Target, a lipoyl-binding domain-containing protein from Pseudoalteromonas: MDIQAPELFDSMGEAKIAAVYVNDGQAVTANQALFDVELEKAVLEVIAPSAGIVYDFKAKVGDVIHSEQLIMLLREKLPGEQTADKKLPLEEEVAFLKAENARLKQQLKEQQLTAAG
Starting design, an antibody Fv with heavy and light chains: VH: QVQLQQSGAEVKKPGSSVKVSCKASGGNFRQSVTSWVRQAPGQGLEWMGGIFPLLDKINYAQKFQGRVTITADESTSTAYMELSSLRSEDTAVYYCAQTTYHEGAPEYWGKGTLVTVSS VL: SYVLTQPPSASGTPGQRVAISCSGSNSNLEKKKVHWYQQLPGAAPKLLIYSNNKRPSGVPDRFSGSNSGTSASLAISRLQSEDEADYYCAATESFQSPVVFGGGTKVTVL

Folding the sequences together gives this model.
């Protein structure tokens, strides 16, 4: 299953990844947040349409993306895969902290703050 | 698992207006496009317009431009469609439907609101 | 002024395959995503196929769609009596764009 950037409306050809909530290889549930897209005056949250395993996920916070660009793939969990795959809460926490760090850095950049902090 | 609840049937006189409501439960109302689609008796589906609250953007079908007003109230997750200067040809079932960025098509549908325009 | 054209009717016997065509103005569907709806008598439309060939969860795999860029098609394989309904194609350029509906096709199961 392809997880794409949303269709960007009208004159917008480009948008940015505003946040990332998952890692490559991570198991997700339906409606789980995957990443945010910064649109012209709002942020759109992209969710998993179904449960599965994320793969081929290479996008990072701040990346410029285009309408319907492939961002990641979502595959079904293989029969018995859960017995071999340890999903650690720590991995999810690391992904969240990385996304939050990138978001905070972007906020500082937008406020044009210099290394004053 | 979005459910759309529409207001009840209405009987209207020619020249008057009707306002139909569509309350969403479940899903993400702000990130969904709510469309209005009507169906006259024995006829096909006709898209009237839609609203995307996230970007505060509204599209109207050219046929209805000037007679239809679509609004949304995010605090109640409710969309509204008002059709003015009603004619007998406006007798129809009026559906609301929601589209997400994922499917890209109206997927969740209300049960419809019958509007009858007669003298 | 962009319109979608469907045949007004189609029919088949149980177990057969029925296909419904959908063509856009000037035979142009290249920038369009085509969706298909089933409408049973007295009911709201139900999404069968979205984005040319994708099925929502719960839709049987005997329903399939395609878009060649000049014409789109819905195919119903292993036709069943409950498939007797009206079928509409619809086209969008994006999830935010206007929706155009075809005129509908009444499918009869003989």
């Amino acid at each position: 299953m392809d997880i794409q950037a949303p269709e960007l409306f009208d004159s917008m050809g480009e948008a940015k990844i505003a946040a990332v909530y998952v890692n490559d290889g991570q198991a997700v549930t339906a409606n789980q947040a995957l990443f945010d897209v910064e649109l012209e005056k709002a942020v759109l949250e992209v969710i998993a349409p179904s449960a599965g395993i994320v793969y081929d996920f290479k996008a990072k916070v701040g990346d410029v993306i285009h309408s319907e660009q492939l961002i990641m793939l979502l595959r079904e969990k293989l029969p018995g895969e859960q017995t071999a795959d340890k999903k650690l809460p720590l991995e999810e926490e690391v992904a969240f902290l990385k996304a939050e760090n990138a978001r905070l850095k972007q906020q500082l950049k937008e406020q044009q703050l210099t290394a004053a902090g | 698992q979005v459910q759309l609840q529409q207001s009840g049937a209405e009987v209207k006189k020619p020249g008057s207006s009707v306002k139909v409501s569509c309350k969403a439960s479940g899903g993400n109302f702000r990130q969904s496009v709510t469309s209005w689609v009507r169906q006259a008796p024995g006829q096909g589906l006709e898209w009237m317009g839609g609203i995307f609250p996230l970007l505060d953007k509204i599209n109207y079908a050219q046929k209805f431009q000037g007679r239809v007003t679509i609004t949304a109230d995010e605090s109640t997750s409710t969309a509204y469609m008002e059709l003015s200067s009603l004619r007998s040809e406006d007798t129809a079932v009026y559906y609301c439907a929601q589209t997400t960025y994922h499917e890209g098509a109206p997927e969740y549908w209300g049960k419809g609101t019958l509007v009858t325009v007669s003298s | 002024s962009y319109v979608l054209t469907q045949p007004p009717s189609a029919s088949g016997t149980p177990g057969q395959r029925v296909a419904i065509s959908c063509s856009g103005s000037n035979s142009n569907l290249e920038k369009k995503k085509v969706h298909w709806y089933q409408q049973l008598p007295g009911a709201a439309p139900k999404l069968l196929i979205y984005s040319n060939n994708k099925r929502p969860s719960g839709v049987p795999d005997r329903f399939s769609g395609s878009n060649s860029g000049t014409s789109a098609s819905l195919a119903i394989s292993r036709l069943q009596s409950e498939d007797e309904a009206d079928y509409y194609c619809a086209a969008t350029e994006s999830f935010q764009s206007p929706v155009v509906f075809g005129g509908g096709t009444k499918v009869t199961v003989l």

The site centers on a target strand, V43 to I47, and a nearby loop, P6 to D10, with L39, K41, A42, P49 and E68 around them. Its surface is mixed: greasy side chains such as F9, L44 and V46 sit among the acids E7, D10, E45 and E68. In the starting design, heavy-chain Q31, L54, L55 and Y101 cover the strand and its surroundings, heavy-chain K57 pairs with D10, and light-chain K33, S94, F95 and Q96 face the loop around E7 and F9.

Everything here, poses and rankings alike, is a model's view of the interface and not a lab result. Each mutant is compared with the reference, the best design so far. Antibody residues are numbered sequentially along each chain.

## Light-chain position 94

The mutation is S to D at position 94 of the light chain, in CDR-L3. In the reference, S94 packs against the target's E7. The mutant ranks level with the reference in predicted binding, so S94 stays. D94 still packs against E7. The likely reason for the lack of gain is charge: an acid beside an acid brings no attraction.

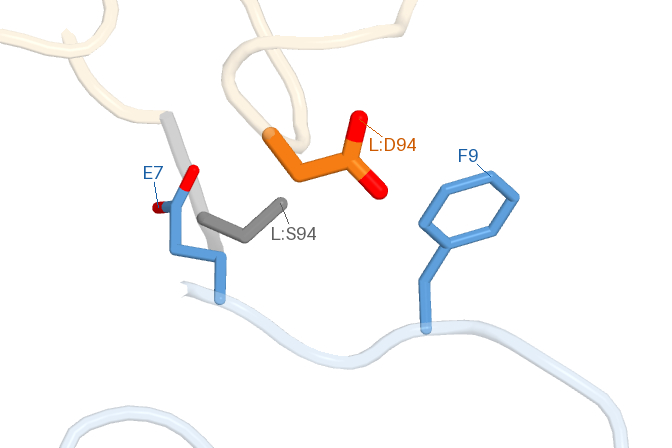
Light-chain S to D at position 94, with the old side chain in gray, the new one in orange and target residues E7 and F9 in blue. These views use one predicted model apiece and draw its polar contacts as dashes; the description keeps to bonds found in a majority of the models.

## Light-chain positions 95 and 96

This mutant carries a pair of CDR-L3 mutations, F to W at position 95 and Q to T at position 96. F95 packs on the target's E7 and its backbone hydrogen-bonds to the same residue, while Q96 packs on F9. Computed binding goes up, and both mutations enter the reference. W95 keeps the backbone hydrogen bond, adds one from its side chain to E7's backbone, and reaches L44. T96 still packs on F9. Nearby, heavy-chain L55 now meets F9 and light-chain K33 packs on E7. Tryptophan's larger, partly polar ring probably helps, but the pair was changed together, so the gain can't be assigned to either.

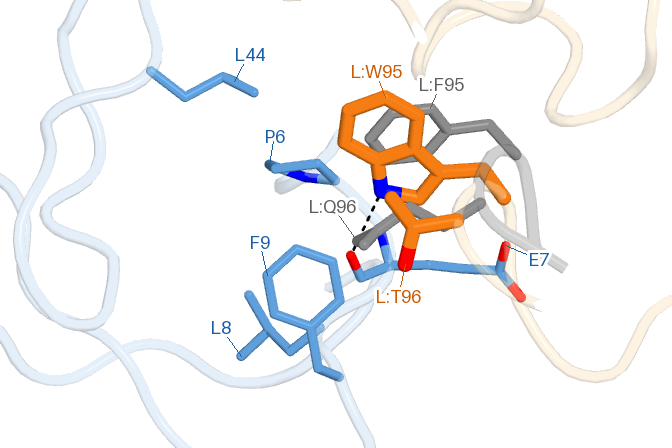
Light-chain F to W at position 95 and Q to T at position 96, beside target residues P6, E7, L8, F9 and L44.

## Heavy-chain position 102, H to W

Here the mutation is H to W at position 102 of the heavy chain, in CDR-H3, where H102 packs on the target's P49. Predicted binding is unchanged, and the reference keeps H102. W102 spreads over I3, V46 and P49, so the larger aromatic ring does find more greasy surface. The contacts don't explain why that earns nothing.

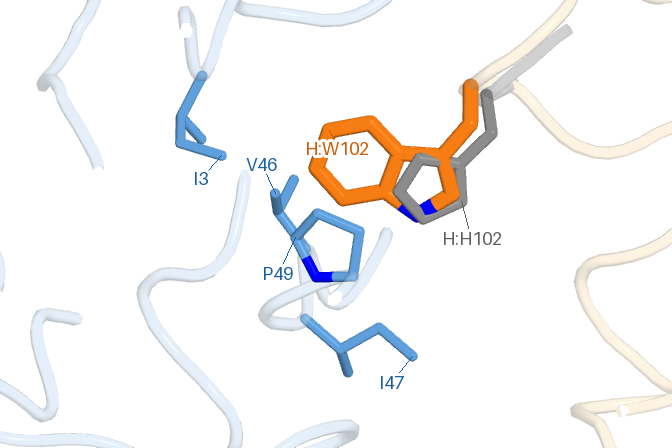
Heavy-chain H to W at position 102, near target residues I3, V46, I47 and P49.

## Heavy-chain positions 52 and 101

The mutations are F to P at position 52, in CDR-H2, and Y to R at position 101, in CDR-H3. F52 packs on the target's F9. Y101 packs on P6, L44 and V46, and its side chain hydrogen-bonds to the backbone of I47. The mutant is expected to be a far weaker binder, and the reference stands. The model gives no reliable pose, so there are no new contacts to read. Both changes remove an aromatic ring from a greasy patch, which may be the cause, but their shares can't be separated.

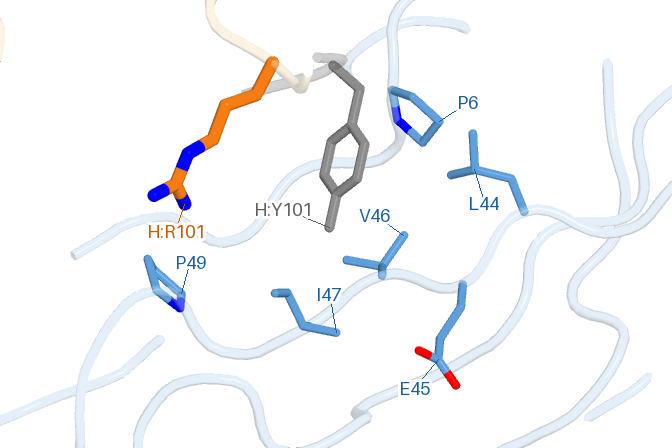
Heavy-chain Y to R at position 101, laid onto the earlier design's pose, with target residues P6, L44, E45, V46, I47 and P49.

## Light-chain position 96, T to I

The mutation is T to I at position 96 of the light chain, where T96 packs on the target's F9. This mutant ranks better in computed binding, and I96 joins the reference. The listed contact is the same, F9 alone. A larger, fully greasy side chain probably suits that aromatic neighbor better than a small polar one.

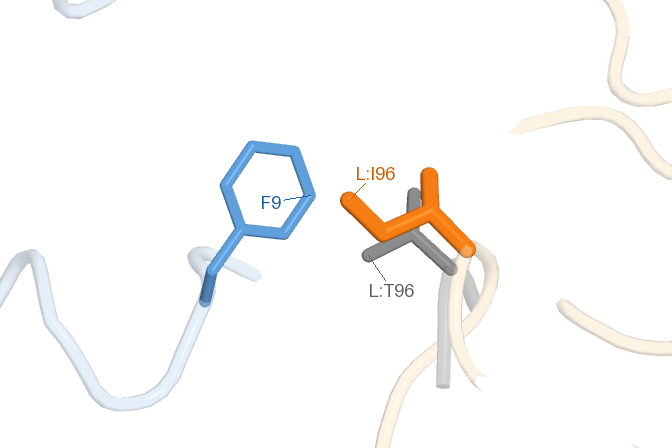
Light-chain T to I at position 96, facing target residue F9.

## Light-chain position 94, again

S to D at position 94 of the light chain is tried once more, now with W95 and I96 alongside. S94 still packs on the target's E7. The predicted effect is again neutral, and S94 remains in the reference. D94 touches F9 as well as E7, but the added acid still has an acidic neighbor, which probably offsets any benefit.

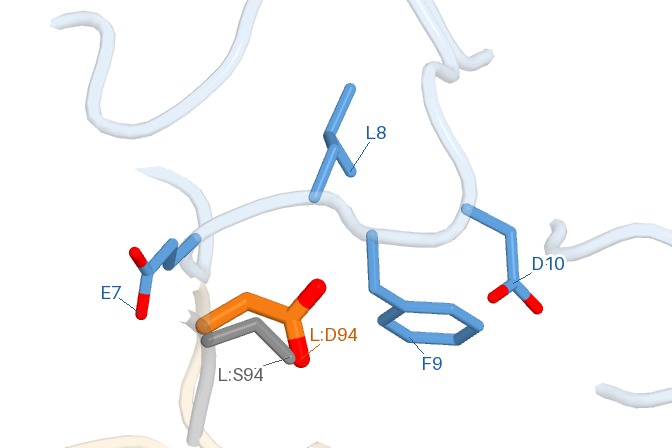
Light-chain S to D at position 94 in the updated reference, with target residues E7, L8, F9 and D10.

## Heavy-chain position 101, Y to F

The mutation is Y to F at position 101 of the heavy chain. Y101 packs on the target's P6, L44 and V46 and hydrogen-bonds through its side chain to the backbone of I47. The predicted effect is negative, and Y101 is kept. F101 holds the same packing but loses the hydrogen bond. Since the two side chains differ only by the hydroxyl, that lost bond is the likely cost.

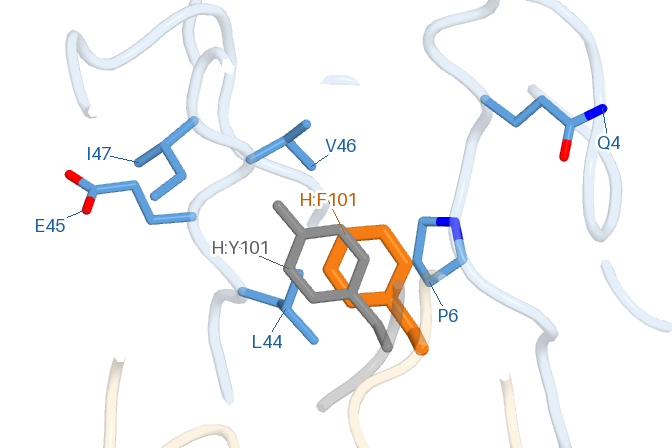
Heavy-chain Y to F at position 101, among target residues Q4, P6, L44, E45, V46 and I47.

## Heavy-chain position 101, Y to W

At the same position the mutation is now Y to W, replacing the same packing and the same hydrogen bond to I47's backbone. The mutant is expected to be a weaker binder, so the reference does not change. W101 packs on P6 and V46 but no longer on L44, and the hydrogen bond is gone. Heavy-chain L54 also loses its contact with L44. The bigger ring probably doesn't make up for these losses.

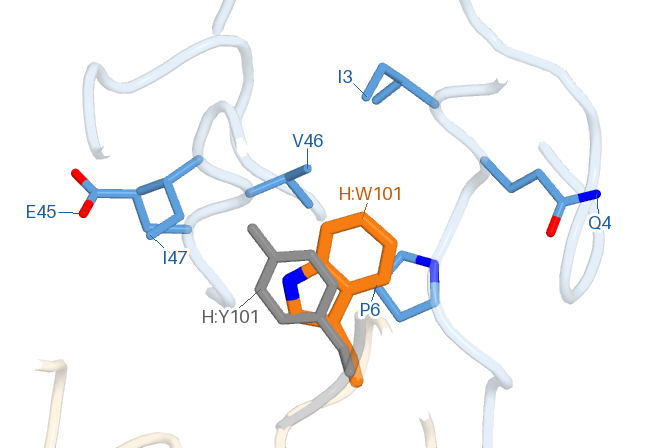
Heavy-chain Y to W at position 101, with the old binder laid onto the new pose and target residues I3, Q4, P6, E45, V46 and I47.

## Light-chain position 33

The mutation is K to N at position 33 of the light chain, in CDR-L1. K33 packs on the target's E7 and forms salt bridges with E7 and E68. Computed binding goes down by a wide margin, and K33 stays. N33 makes no lasting contact with the target. Asparagine is shorter and uncharged, so it likely can't replace lysine's attraction to these acids.

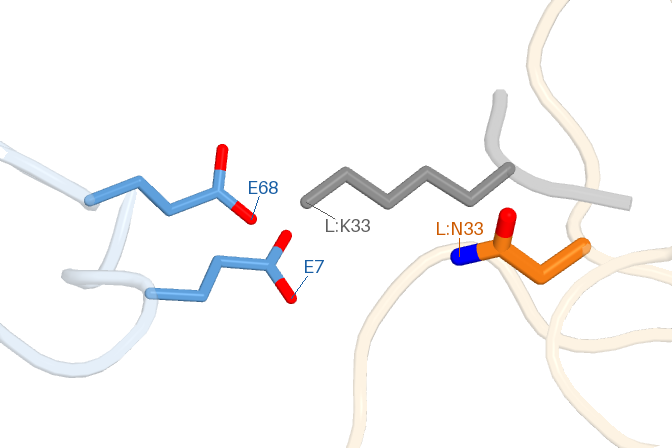
Light-chain K to N at position 33, opposite target residues E7 and E68.

## Heavy-chain position 99 and light-chain position 95

The mutations are T to S at position 99 of the heavy chain and W to I at position 95 of the light chain. T99 has no steady contact with the target. W95 packs on E7, F9 and L44, its backbone hydrogen-bonds to E7, and its side chain hydrogen-bonds to E7's backbone. The mutant ranks far worse in predicted binding, and neither change is kept. I95 still packs on E7 and F9 but loses L44 and the hydrogen bonds. S99, like T99, has no steady contact, and heavy-chain Y101 gains a hydrogen bond to E45's backbone. The loss of W95's contacts is the likelier cause, though the mutations weren't tested apart.

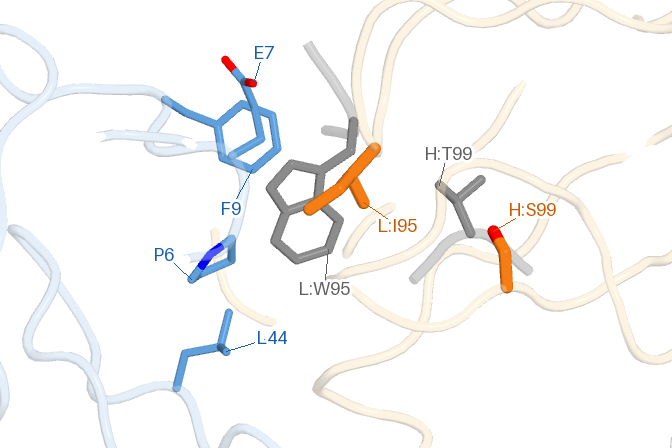
Light-chain W to I at position 95 and heavy-chain T to S at position 99, with target residues P6, E7, F9 and L44.

## Heavy-chain position 102, H to Q

The mutation is H to Q at position 102 of the heavy chain, where H102 now only grazes the target's P49. The predicted effect is positive, and Q102 becomes part of the reference. Q102 makes only light contact with I47 and P49. That is too little to explain the improvement, so the reason stays open.

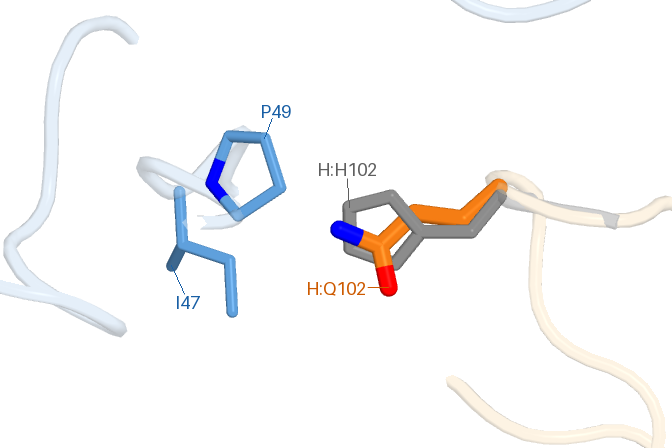
Heavy-chain H to Q at position 102, with the old binder laid onto the new pose and target residues I47 and P49.

## Light-chain position 95, W to N

The mutation is W to N at position 95 of the light chain. W95 packs on the target's E7 and L44 and hydrogen-bonds to E7 through both its backbone and its side chain. Computed binding falls sharply, and W95 remains. N95 keeps only the backbone hydrogen bond, the pose shifts, and heavy-chain Y101 loses its bond to I47's backbone. A small polar side chain probably can't supply tryptophan's greasy contact.

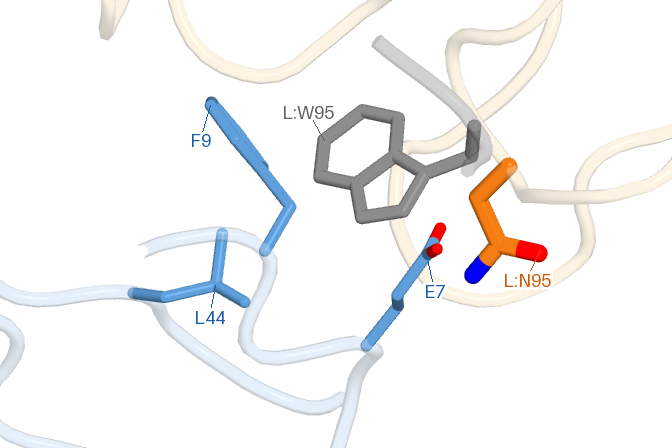
Light-chain W to N at position 95, with target residues E7, F9 and L44.

## Heavy-chain position 55

The mutation is L to F at position 55 of the heavy chain, in CDR-H2, where L55 packs on the target's F9 and K41. The mutant ranks worse in predicted binding, and the reference keeps L55. F55 touches F9, L39, K41 and A42, a broader set than before. The contacts therefore don't account for the drop.

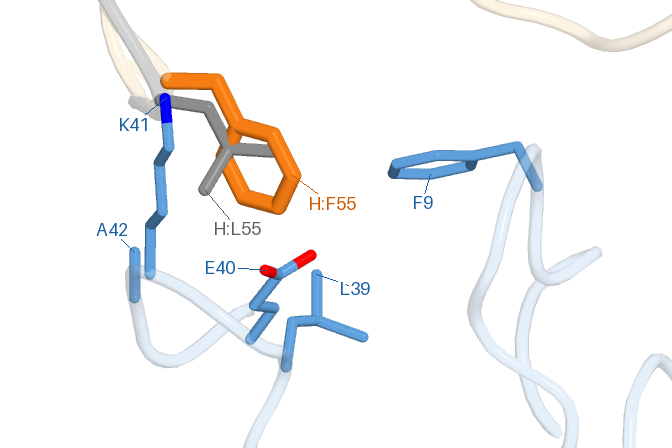
Heavy-chain L to F at position 55, near target residues F9, L39, E40, K41 and A42.

## Light-chain position 93

The mutation is E to R at position 93 of the light chain, in CDR-L3, where E93 lightly touches the target's E7. The mutant is expected to be a weaker binder, so E93 stays. R93 does form a salt bridge with D10, as opposite charges would suggest. Nothing in the contacts shows what outweighs it.

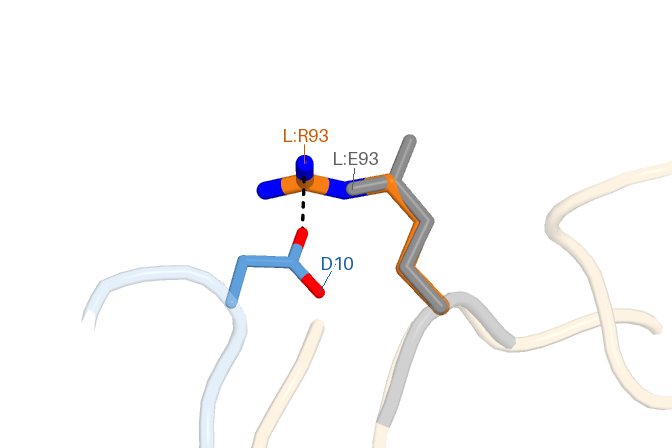
Light-chain E to R at position 93, with target residue D10.

## Heavy-chain positions 55 and 101

The mutations are L to T at position 55 and Y to N at position 101 of the heavy chain. L55 packs on the target's F9 and K41. Y101 packs on P6, L44 and V46 and hydrogen-bonds to I47's backbone. The predicted effect is strongly negative, and the reference is unchanged. No trustworthy pose comes back, so the new contacts are unknown. Both changes trade greasy bulk for small polar groups, a plausible cause that can't be divided between them.

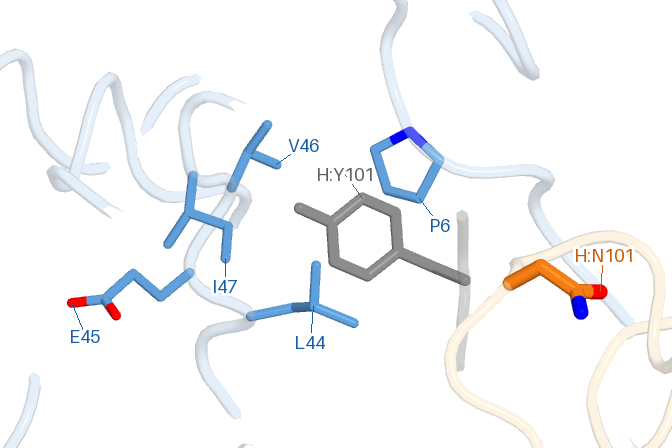
Heavy-chain Y to N at position 101, laid onto the earlier design's pose, with target residues P6, L44, E45, V46 and I47.

## Heavy-chain position 54

The mutation is L to F at position 54 of the heavy chain, in CDR-H2, where L54 packs on the target's A42 and L44. Computed binding drops steeply, and L54 is retained. The model doesn't settle on a pose, so no contacts explain the result. Phenylalanine is also greasy, so its larger, rigid ring may simply fit poorly here.

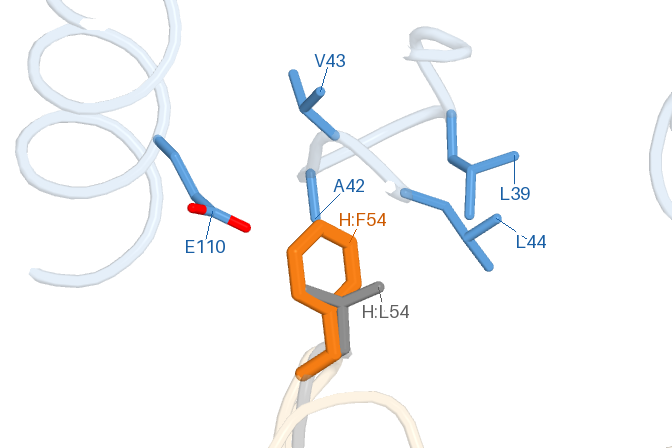
Heavy-chain L to F at position 54, laid onto the earlier design's pose, with target residues L39, A42, V43, L44 and E110.

## The resulting design

The best design carries W95 and I96 in the light chain and Q102 in the heavy chain, and its predicted binding ranks far above that of the starting design.

Final design: VH: QVQLQQSGAEVKKPGSSVKVSCKASGGNFRQSVTSWVRQAPGQGLEWMGGIFPLLDKINYAQKFQGRVTITADESTSTAYMELSSLRSEDTAVYYCAQTTYQEGAPEYWGKGTLVTVSS VL: SYVLTQPPSASGTPGQRVAISCSGSNSNLEKKKVHWYQQLPGAAPKLLIYSNNKRPSGVPDRFSGSNSGTSASLAISRLQSEDEADYYCAATESWISPVVFGGGTKVTVL

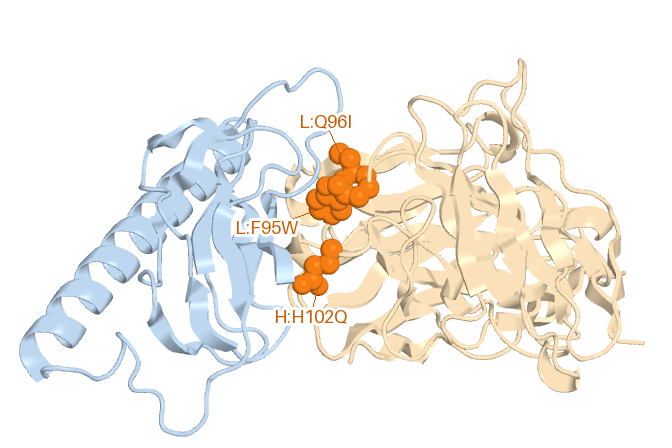
The whole final complex, with the target in pale blue, the binder in pale orange and the side chains that differ from the start as orange spheres.

## What this target wants from a binder

The predictions favor a greasy center with well-placed polar contacts. Heavy-chain position 101 wants tyrosine: its ring covers P6, L44 and V46, and its hydroxyl appears to matter, since F and W both rank worse. Light-chain position 95 favors tryptophan, which joins E7 to L44. N is much worse there, and I is too, though it was tested alongside another change. Light-chain position 33 needs a positive charge facing E7 and E68, and light-chain position 96 favors a greasy side chain against F9.

Leucine is the better choice over phenylalanine at heavy-chain positions 54 and 55, so extra bulk there is best avoided. Heavy-chain position 102 favors Q, for reasons the contacts don't show. Light-chain position 94 accepts S or D equally. At light-chain position 93, even a new salt bridge to D10 comes with weaker predicted binding, so a added contact is not proof of a better design.